The starting design was a 66-residue minibinder against the molybdopterin synthase sulfur carrier subunit of Anopheles gambiae. All structures and outcomes here were computed, and none was measured.

Target sequence: MSNTDSVRVKLLFFAKSRELAGVSGTDDFLVPHAEIKCSELLDLICNRYNLSIIRNNVILAHNEQYCADLSETIRIRNGDELAVIPPISGG

Starting design: MTERQREMAILIEYVLEDVASGKADENARDFIKRLFKKMNPEDRQIVLEHFPEYADELRELMREAQ

The predicted pose of the binder on its target:
């Protein structure tokens, strides 16, 4: 078992995010800190999975809860699920 | 709507377009079903009224989530 503060999470990608990432998800994404700002978490995911082109338009959900305020810090645990959900087509 | 209901509606709207396109995999449908399992009947009715264009698909997903 690793580490003092890192956690392993599942990722889900939908629609455009799935197309850009090249996968529908992963079961073992390492997050360096269990308490992390939503914007930093989204940056980590987008930089790793080729989502930078849509970074400012995607939304993040943590265990089916929308992270509406990206400046907010959330606490994640091993086995949690993060969904990266691309912008709706109206844009 | 309450803040929680609004947040749930946003998640449903974003993923529902993937499902409605016909390109979604099972993960997208499962995600919406998990959201519905967290909803009481009042929340489900509010979501249906908020997305009338998708009402038939949403009712189907709600039935599948039981």
């Amino acid at each position: 078992m690793s580490n003092t503060d890192s956690v392993r999470v599942k990722l889900l990608f939908f629609a455009k995010s799935r197309e850009l990432a090249g996968v529908s998800g992963t079961d073992d994404f390492l997050v360096p800190h269990a308490e992390i700002k939503c914007s930093e978490l989204l940056d980590l995911i987008c930089n790793r999975y080729n989502l930078s082109i849509i970074r400012n338009n995607v939304i993040l959900a943590h265990n089916e809860q929308y992270c509406a305020d990206l400046s907010e810090t959330i606490r994640i645990r091993n086995g949690d699920e993060l969904a990266v959900i691309p912008p709706i087509s109206g844009g | 709507m309450t803040e929680r209901q609004r947040e749930m509606a946003i998640l449903i709207e974003y993923v529902l377009e993937d499902v409605a396109s016909g390109k979604a995999d099972e993960n997208a449908r499962d995600f919406i079903k998990r959201l519905f399992k967290k909803m009481n009947p009042e929340d489900r009715q509010i979501v249906l009224e908020h997305f009338p264009e998708y009402a038939d698909e949403l009712r189907e997903l709600m039935r599948e989530a039981q």

Two binder helices formed the interface. On the first, Glu7, Ile10 and Leu11 gathered around target Tyr66, Tyr14 lay against target Ile59 and the Ile85–Ile88 stretch, and Asp18 paired with target Arg18. On the second, Phe31 covered target Phe14, Ala83 and Ile85, while Arg34 and Lys38 formed salt bridges with target Glu64.

## Candidate 1: A24G

A24G was tried, and predicted binding held steady. Alanine and glycine at this loop position both only grazed target Arg18, suggesting that the methyl group contributed little. The baseline stayed.

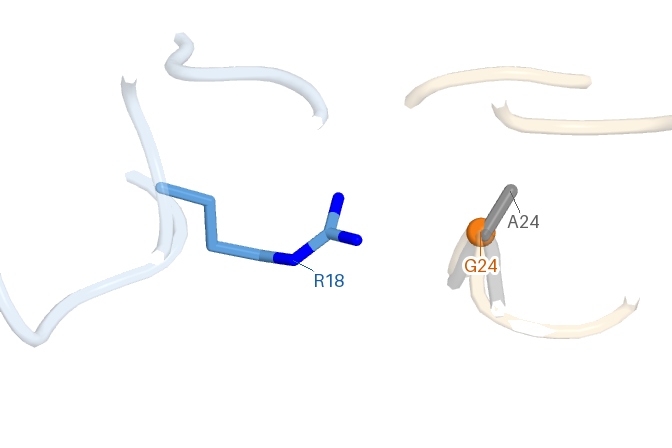
A24G near target Arg18, with the old side chain in gray, the new in orange and target residues in blue. Each close-up shows one of several predicted models, with close polar atoms joined by dashes; the text counts only contacts that most of the models share.

## Candidate 2: E7G/L11M/D25V/N40S

Introducing E7G/L11M/D25V/N40S gave looser predicted binding. In the baseline, Glu7 and Leu11 had rested on target Tyr66, Asp25 had brushed target Arg18 and Ser24, and loop residue Asn40 had made no lasting contact. The candidate could not be placed reliably, and no single edit could be blamed. All were discarded.

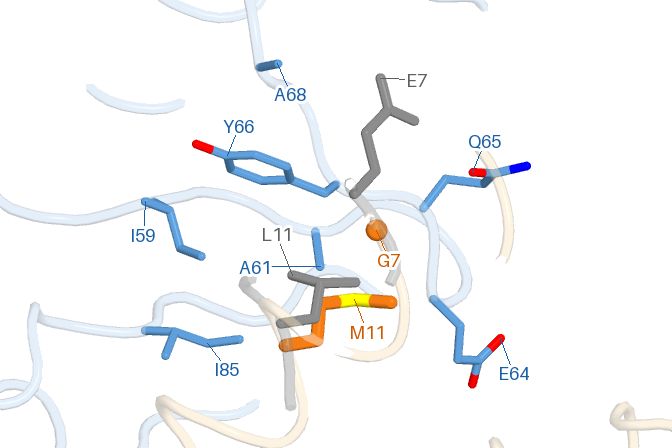
L11M and E7G with target residues including Ala61, Glu64 and Tyr66.

## Candidate 3: K23E

K23E, placed in the baseline, shifted modelled binding slightly for the better. This loop residue lost its backbone hydrogen bond to target Arg18 and gained no stable contact, so the contacts did not explain the improvement. A negative charge may simply have suited the arginine's surroundings. K23E was carried forward.

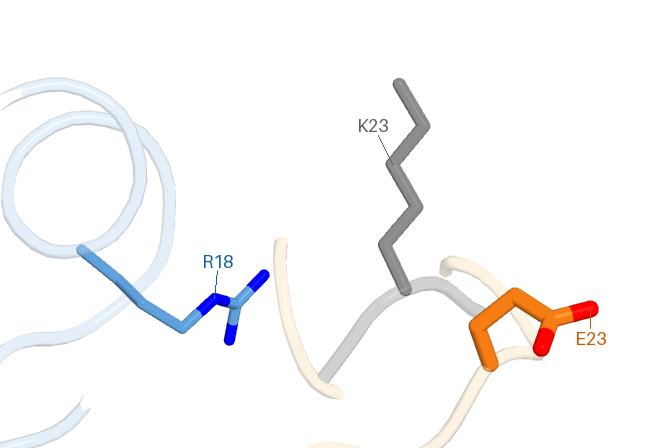
K23E and target Arg18.

## Candidate 4: N27D

N27D was tried, and computed binding dropped. On the binder's second helix, Asn27 had touched target Leu12 and Phe14 and hydrogen-bonded to the backbone of target Ser24. Aspartate lacks the amide's hydrogen-bond donor, which may have mattered in this baseline, but its pose was too uncertain to tell. Asparagine stayed.

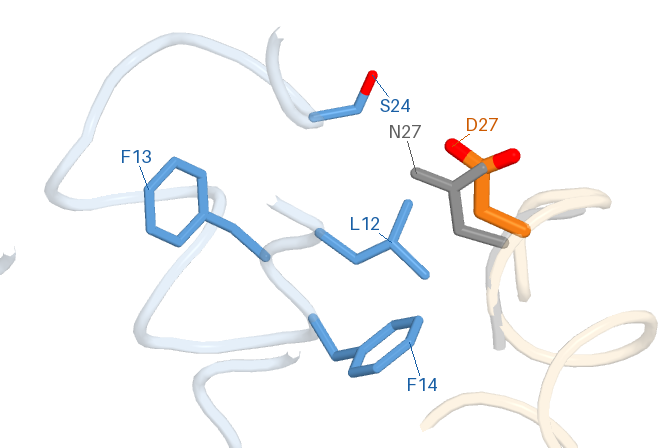
N27D with target Leu12, Phe13, Phe14 and Ser24.

## Candidate 5: E17Q

Introducing E17Q left predicted binding steady. Both side chains, similar in length, reached from the first helix to target Ile88. Binder Asp25 gained packing against target Arg18 without evident benefit, and the baseline was unchanged.

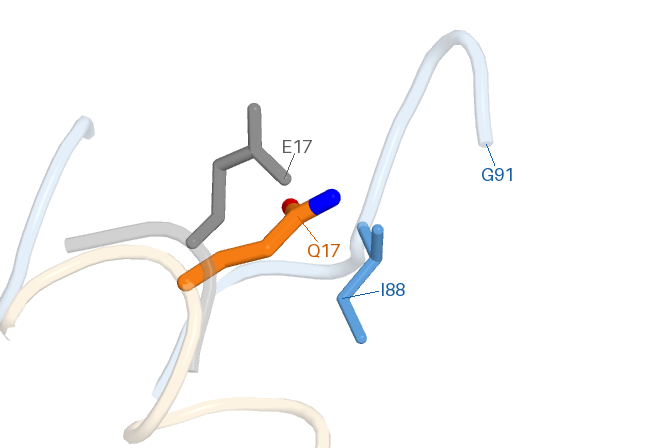
E17Q with target Ile88 and Gly91.

## Candidate 6: L11E

L11E, placed in the baseline, shifted modelled binding sharply for the worse. The first-helix leucine had nestled against target Ala61 and Tyr66, whereas glutamate yielded no dependable pose. Burying a charge on this largely nonpolar patch was probably costly. The edit was rejected.

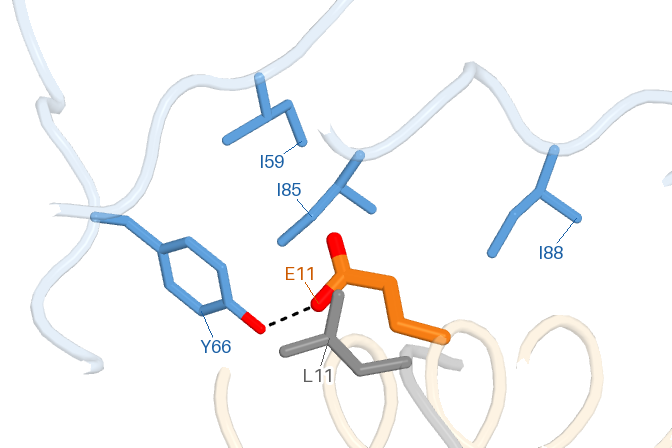
L11E with target Ile59, Tyr66, Ile85 and Ile88, the old binder overlaid on the new pose.

## Candidate 7: D25F

D25F was tried, and predicted binding fell steeply. On the second helix, binder Asp25 had formed a salt bridge with target Arg18. A bulky, neutral ring cannot replace that pairing, which may explain why no clear binding mode emerged. Aspartate was retained.

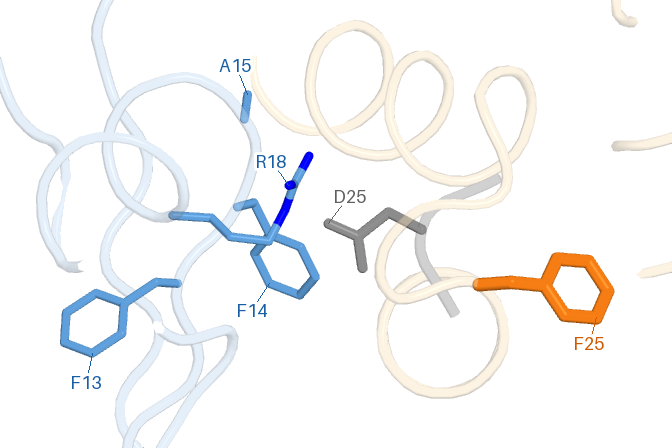
D25F with target Phe13, Phe14, Ala15 and Arg18.

## Candidate 8: E7G/L11M/A24G/K37R

With E7G/L11M/A24G/K37R introduced, computed binding stayed about the same. Binder Met11 kept target Tyr66 and exchanged target Ala61 for Glu64, Gln65 and Ile85, while binder Gly7 nearly lost touch with that tyrosine. Binder Gly24 and Arg37 made little or no contact, and packing on target Pro87 and Leu12 disappeared elsewhere. Gains and losses may have cancelled, and the baseline stood.

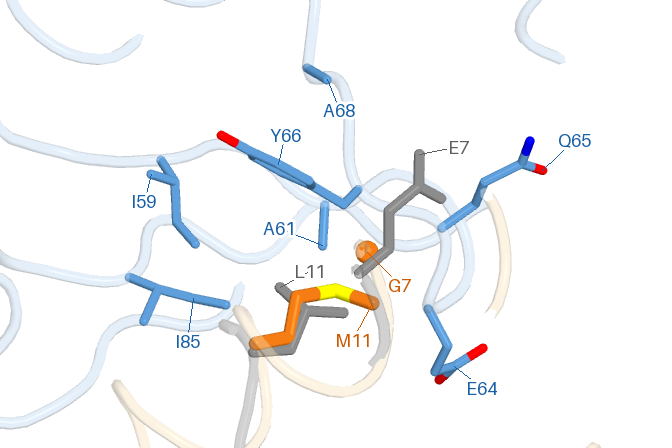
L11M and E7G with target residues including Glu64, Gln65, Tyr66 and Ile85.

## Candidate 9: D18H

D18H, placed in the baseline, shifted predicted binding favorably. This first-helix position gave up its salt bridge to target Arg18 but stayed against target Ala15. Histidine added packing on target Phe14 and Pro86 and a hydrogen bond to the proline's backbone, while binder Phe31 reached target Leu12. A ring able both to pack and to hydrogen-bond apparently outweighed the lost charge pair here. D18H was kept.

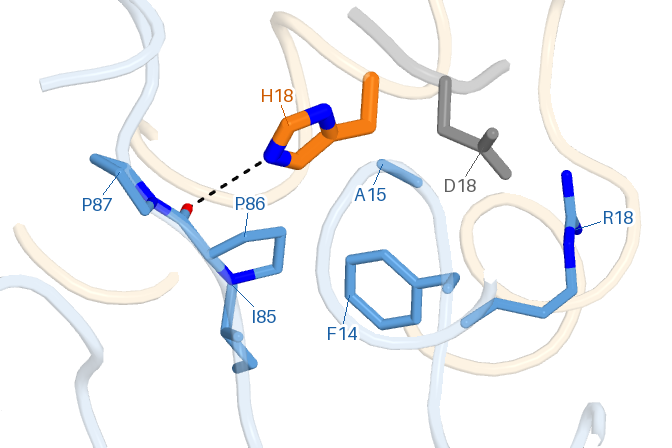
D18H with target residues including Phe14, Ala15, Arg18 and Pro86.

## Candidate 10: N27D

N27D was tried on the new baseline, and modelled binding held level. Aspartate stayed against target Leu12 and Phe14, trading hydrogen bonds to the target backbone at Phe13 and Ser24 for a salt bridge with target Arg18. Binder Ser21 gained target Ile88, but binder Val15, His18 and Asp25 left target Phe14. The removal of binder Asp18 may have made another acid easier to accommodate. The edit was not adopted.

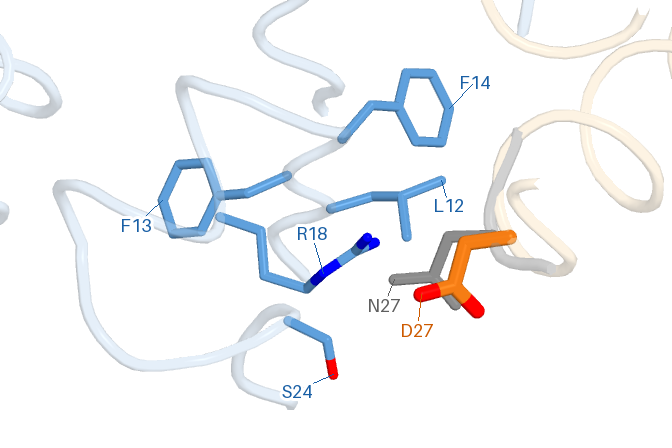
N27D with target Leu12, Phe13, Phe14, Arg18 and Ser24.

## Candidate 11: R6E/L11M/E13R/A24G

Introducing R6E/L11M/E13R/A24G gave slightly tighter predicted binding. Where binder Leu11 had met target Gln65 and Tyr66, methionine reached target Ile59, Glu64, Tyr66 and Ile85. Binder Arg13 only skimmed target Ile88, and binder Glu6 and Gly24 had no consistent partner. Methionine's flexible, nonpolar reach was a plausible contributor, though it was not tested alone. All four edits entered the baseline.

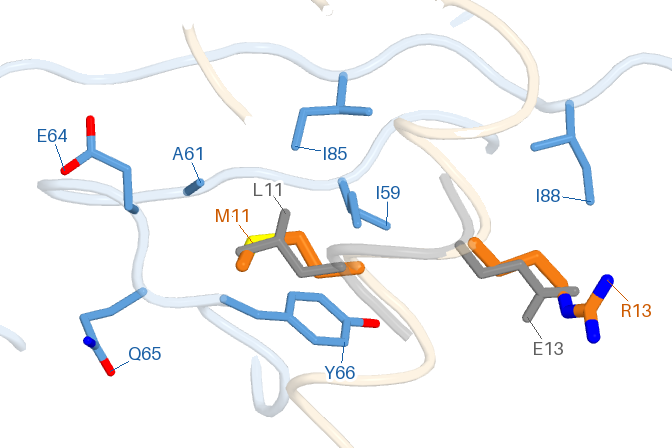
L11M and E13R with target residues including Ile59, Tyr66, Ile85 and Ile88.

## Candidate 12: D25M

D25M, placed in the baseline, made computed binding far weaker. Binder Asp25 had touched target Phe14, hydrogen-bonded to the backbone of target Ala15 and paired with target Arg18. Methionine merely leaned on that alanine, and binder Val15 and His18 slipped off target Phe14. As with D25F, the site seemed to need a small, charged group. The baseline stayed.

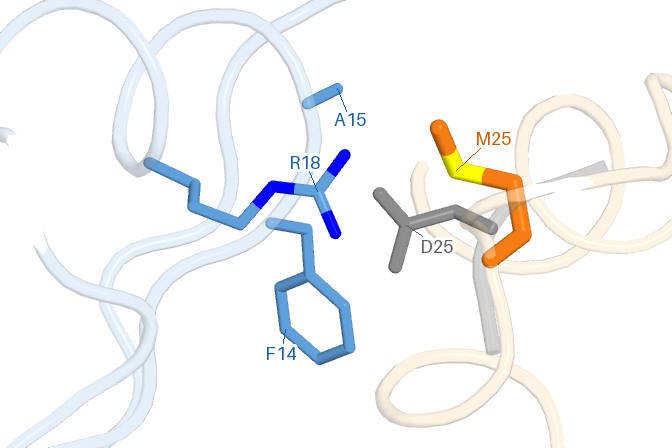
D25M with target Phe14, Ala15 and Arg18.

## Candidate 13: M11E

M11E was tried, and predicted binding dropped heavily. Glutamate still touched target Tyr66 and hydrogen-bonded to it through the binder backbone, but lost target Ile59, Glu64 and Ile85. Neighboring binder residues Glu7, Ile10 and Val15 also lost packing. Like L11E, this pointed to a need for a nonpolar side chain, and methionine remained.

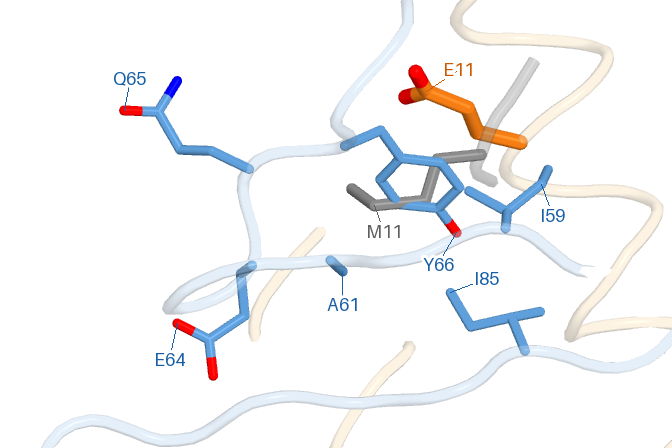
M11E with target residues including Ile59, Glu64, Tyr66 and Ile85.

## Candidate 14: N27V

Introducing N27V produced little change in modelled binding. Valine preserved the packing on target Leu12 and Phe14 without asparagine's hydrogen bonds, suggesting that these were dispensable in this baseline. Some packing on target Ile85 and Glu64 was lost elsewhere. The edit was not kept.

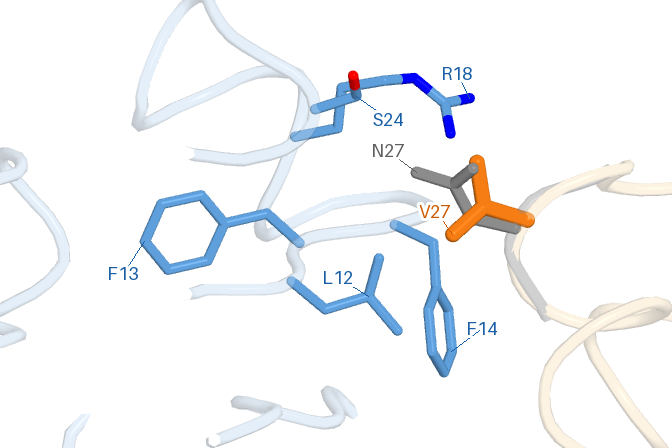
N27V with target Leu12, Phe13, Phe14, Arg18 and Ser24.

## Candidate 15: E17Q

E17Q, placed in this later baseline, nudged predicted binding upward. Glutamine lay against target Ile88 just as glutamate had, so the contacts left the slight gain unexplained. It was carried forward.

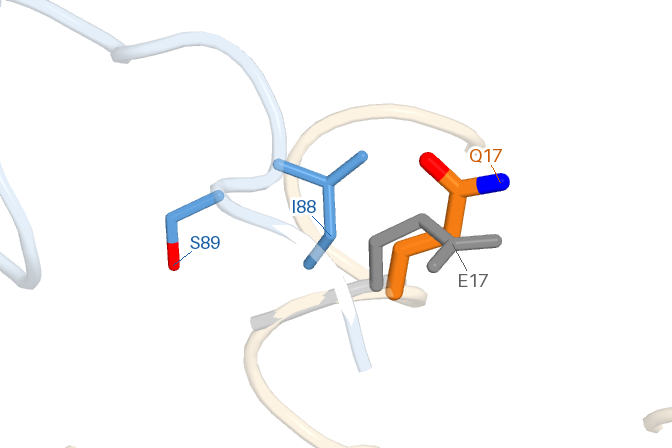
E17Q with target Ile88 and Ser89.

## Candidate 16: M8Y/H18D/A20V/N27D

M8Y/H18D/A20V/N27D was tried, and computed binding rose. Binder Asp18 regained its salt bridge to target Arg18 and its hydrogen bond to the backbone of target Ala15. Histidine's bond to target Pro86 disappeared, but binder Gln17 now bonded to the target backbone at Pro86 and Pro87, perhaps taking over that role.

Binder Asp27 retained only target Leu12, binder Tyr8 grazed target Glu64, and binder Val20 made no lasting contact. The edits came together, so none could take the credit, and all were kept.

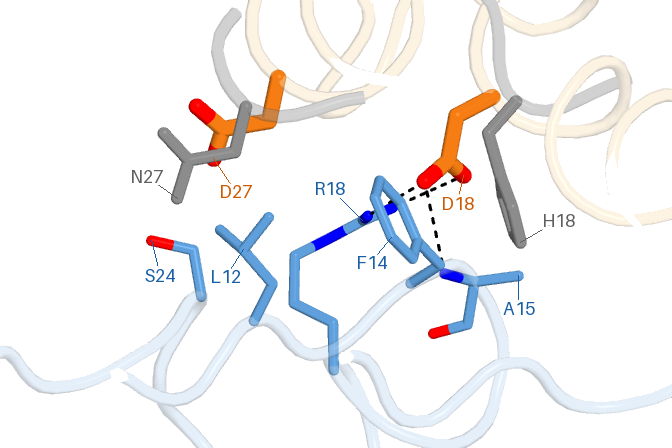
H18D and N27D with target Leu12, Phe14, Ala15, Arg18 and Ser24, the old binder overlaid on the new pose.

## The resulting design

Candidate 16 was the best overall, with a confidently modelled interface and far better predicted binding than the start. Its net edits were R6E/M8Y/L11M/E13R/E17Q/A20V/K23E/A24G/N27D.

Final design: MTERQEEYAIMIRYVLQDVVSGEGDEDARDFIKRLFKKMNPEDRQIVLEHFPEYADELRELMREAQ

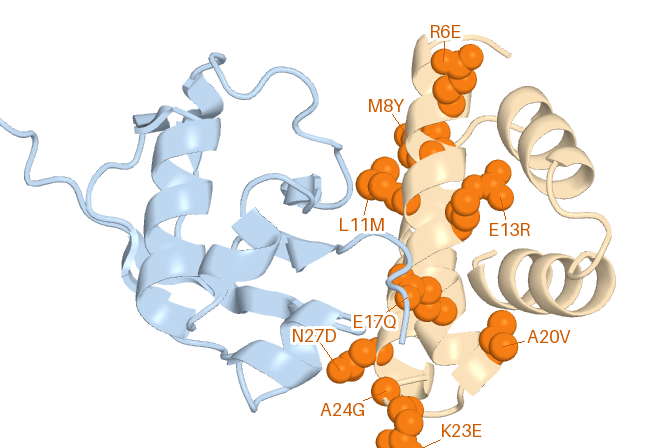
The final complex, with the target in pale blue, the binder in pale orange and side chains that differ from the start as orange spheres.

The predictions favored a nonpolar center: binder Ile10, Met11, Tyr14, Val15, Ala28 and Phe31 over target Phe14, Ile59, Tyr66 and Ile85. Of these, only position 11 was varied, and it accepted leucine or methionine. Binder Arg34 and Lys38, also unedited, faced target Glu64, with the arginine reaching target Glu81 too.

At the rim, they favored polar partners for target Arg18 and the exposed target backbone at Ala15 and Pro86. Binder His18 served in one setting, and Asp18 with Gln17 in another. Binder position 27 also depended on its surroundings, tolerating valine or aspartate in later baselines.

The changes to avoid, by prediction, were glutamate at binder position 11 and a hydrophobic replacement for binder Asp25, even though that aspartate was not among the final model's steady contacts.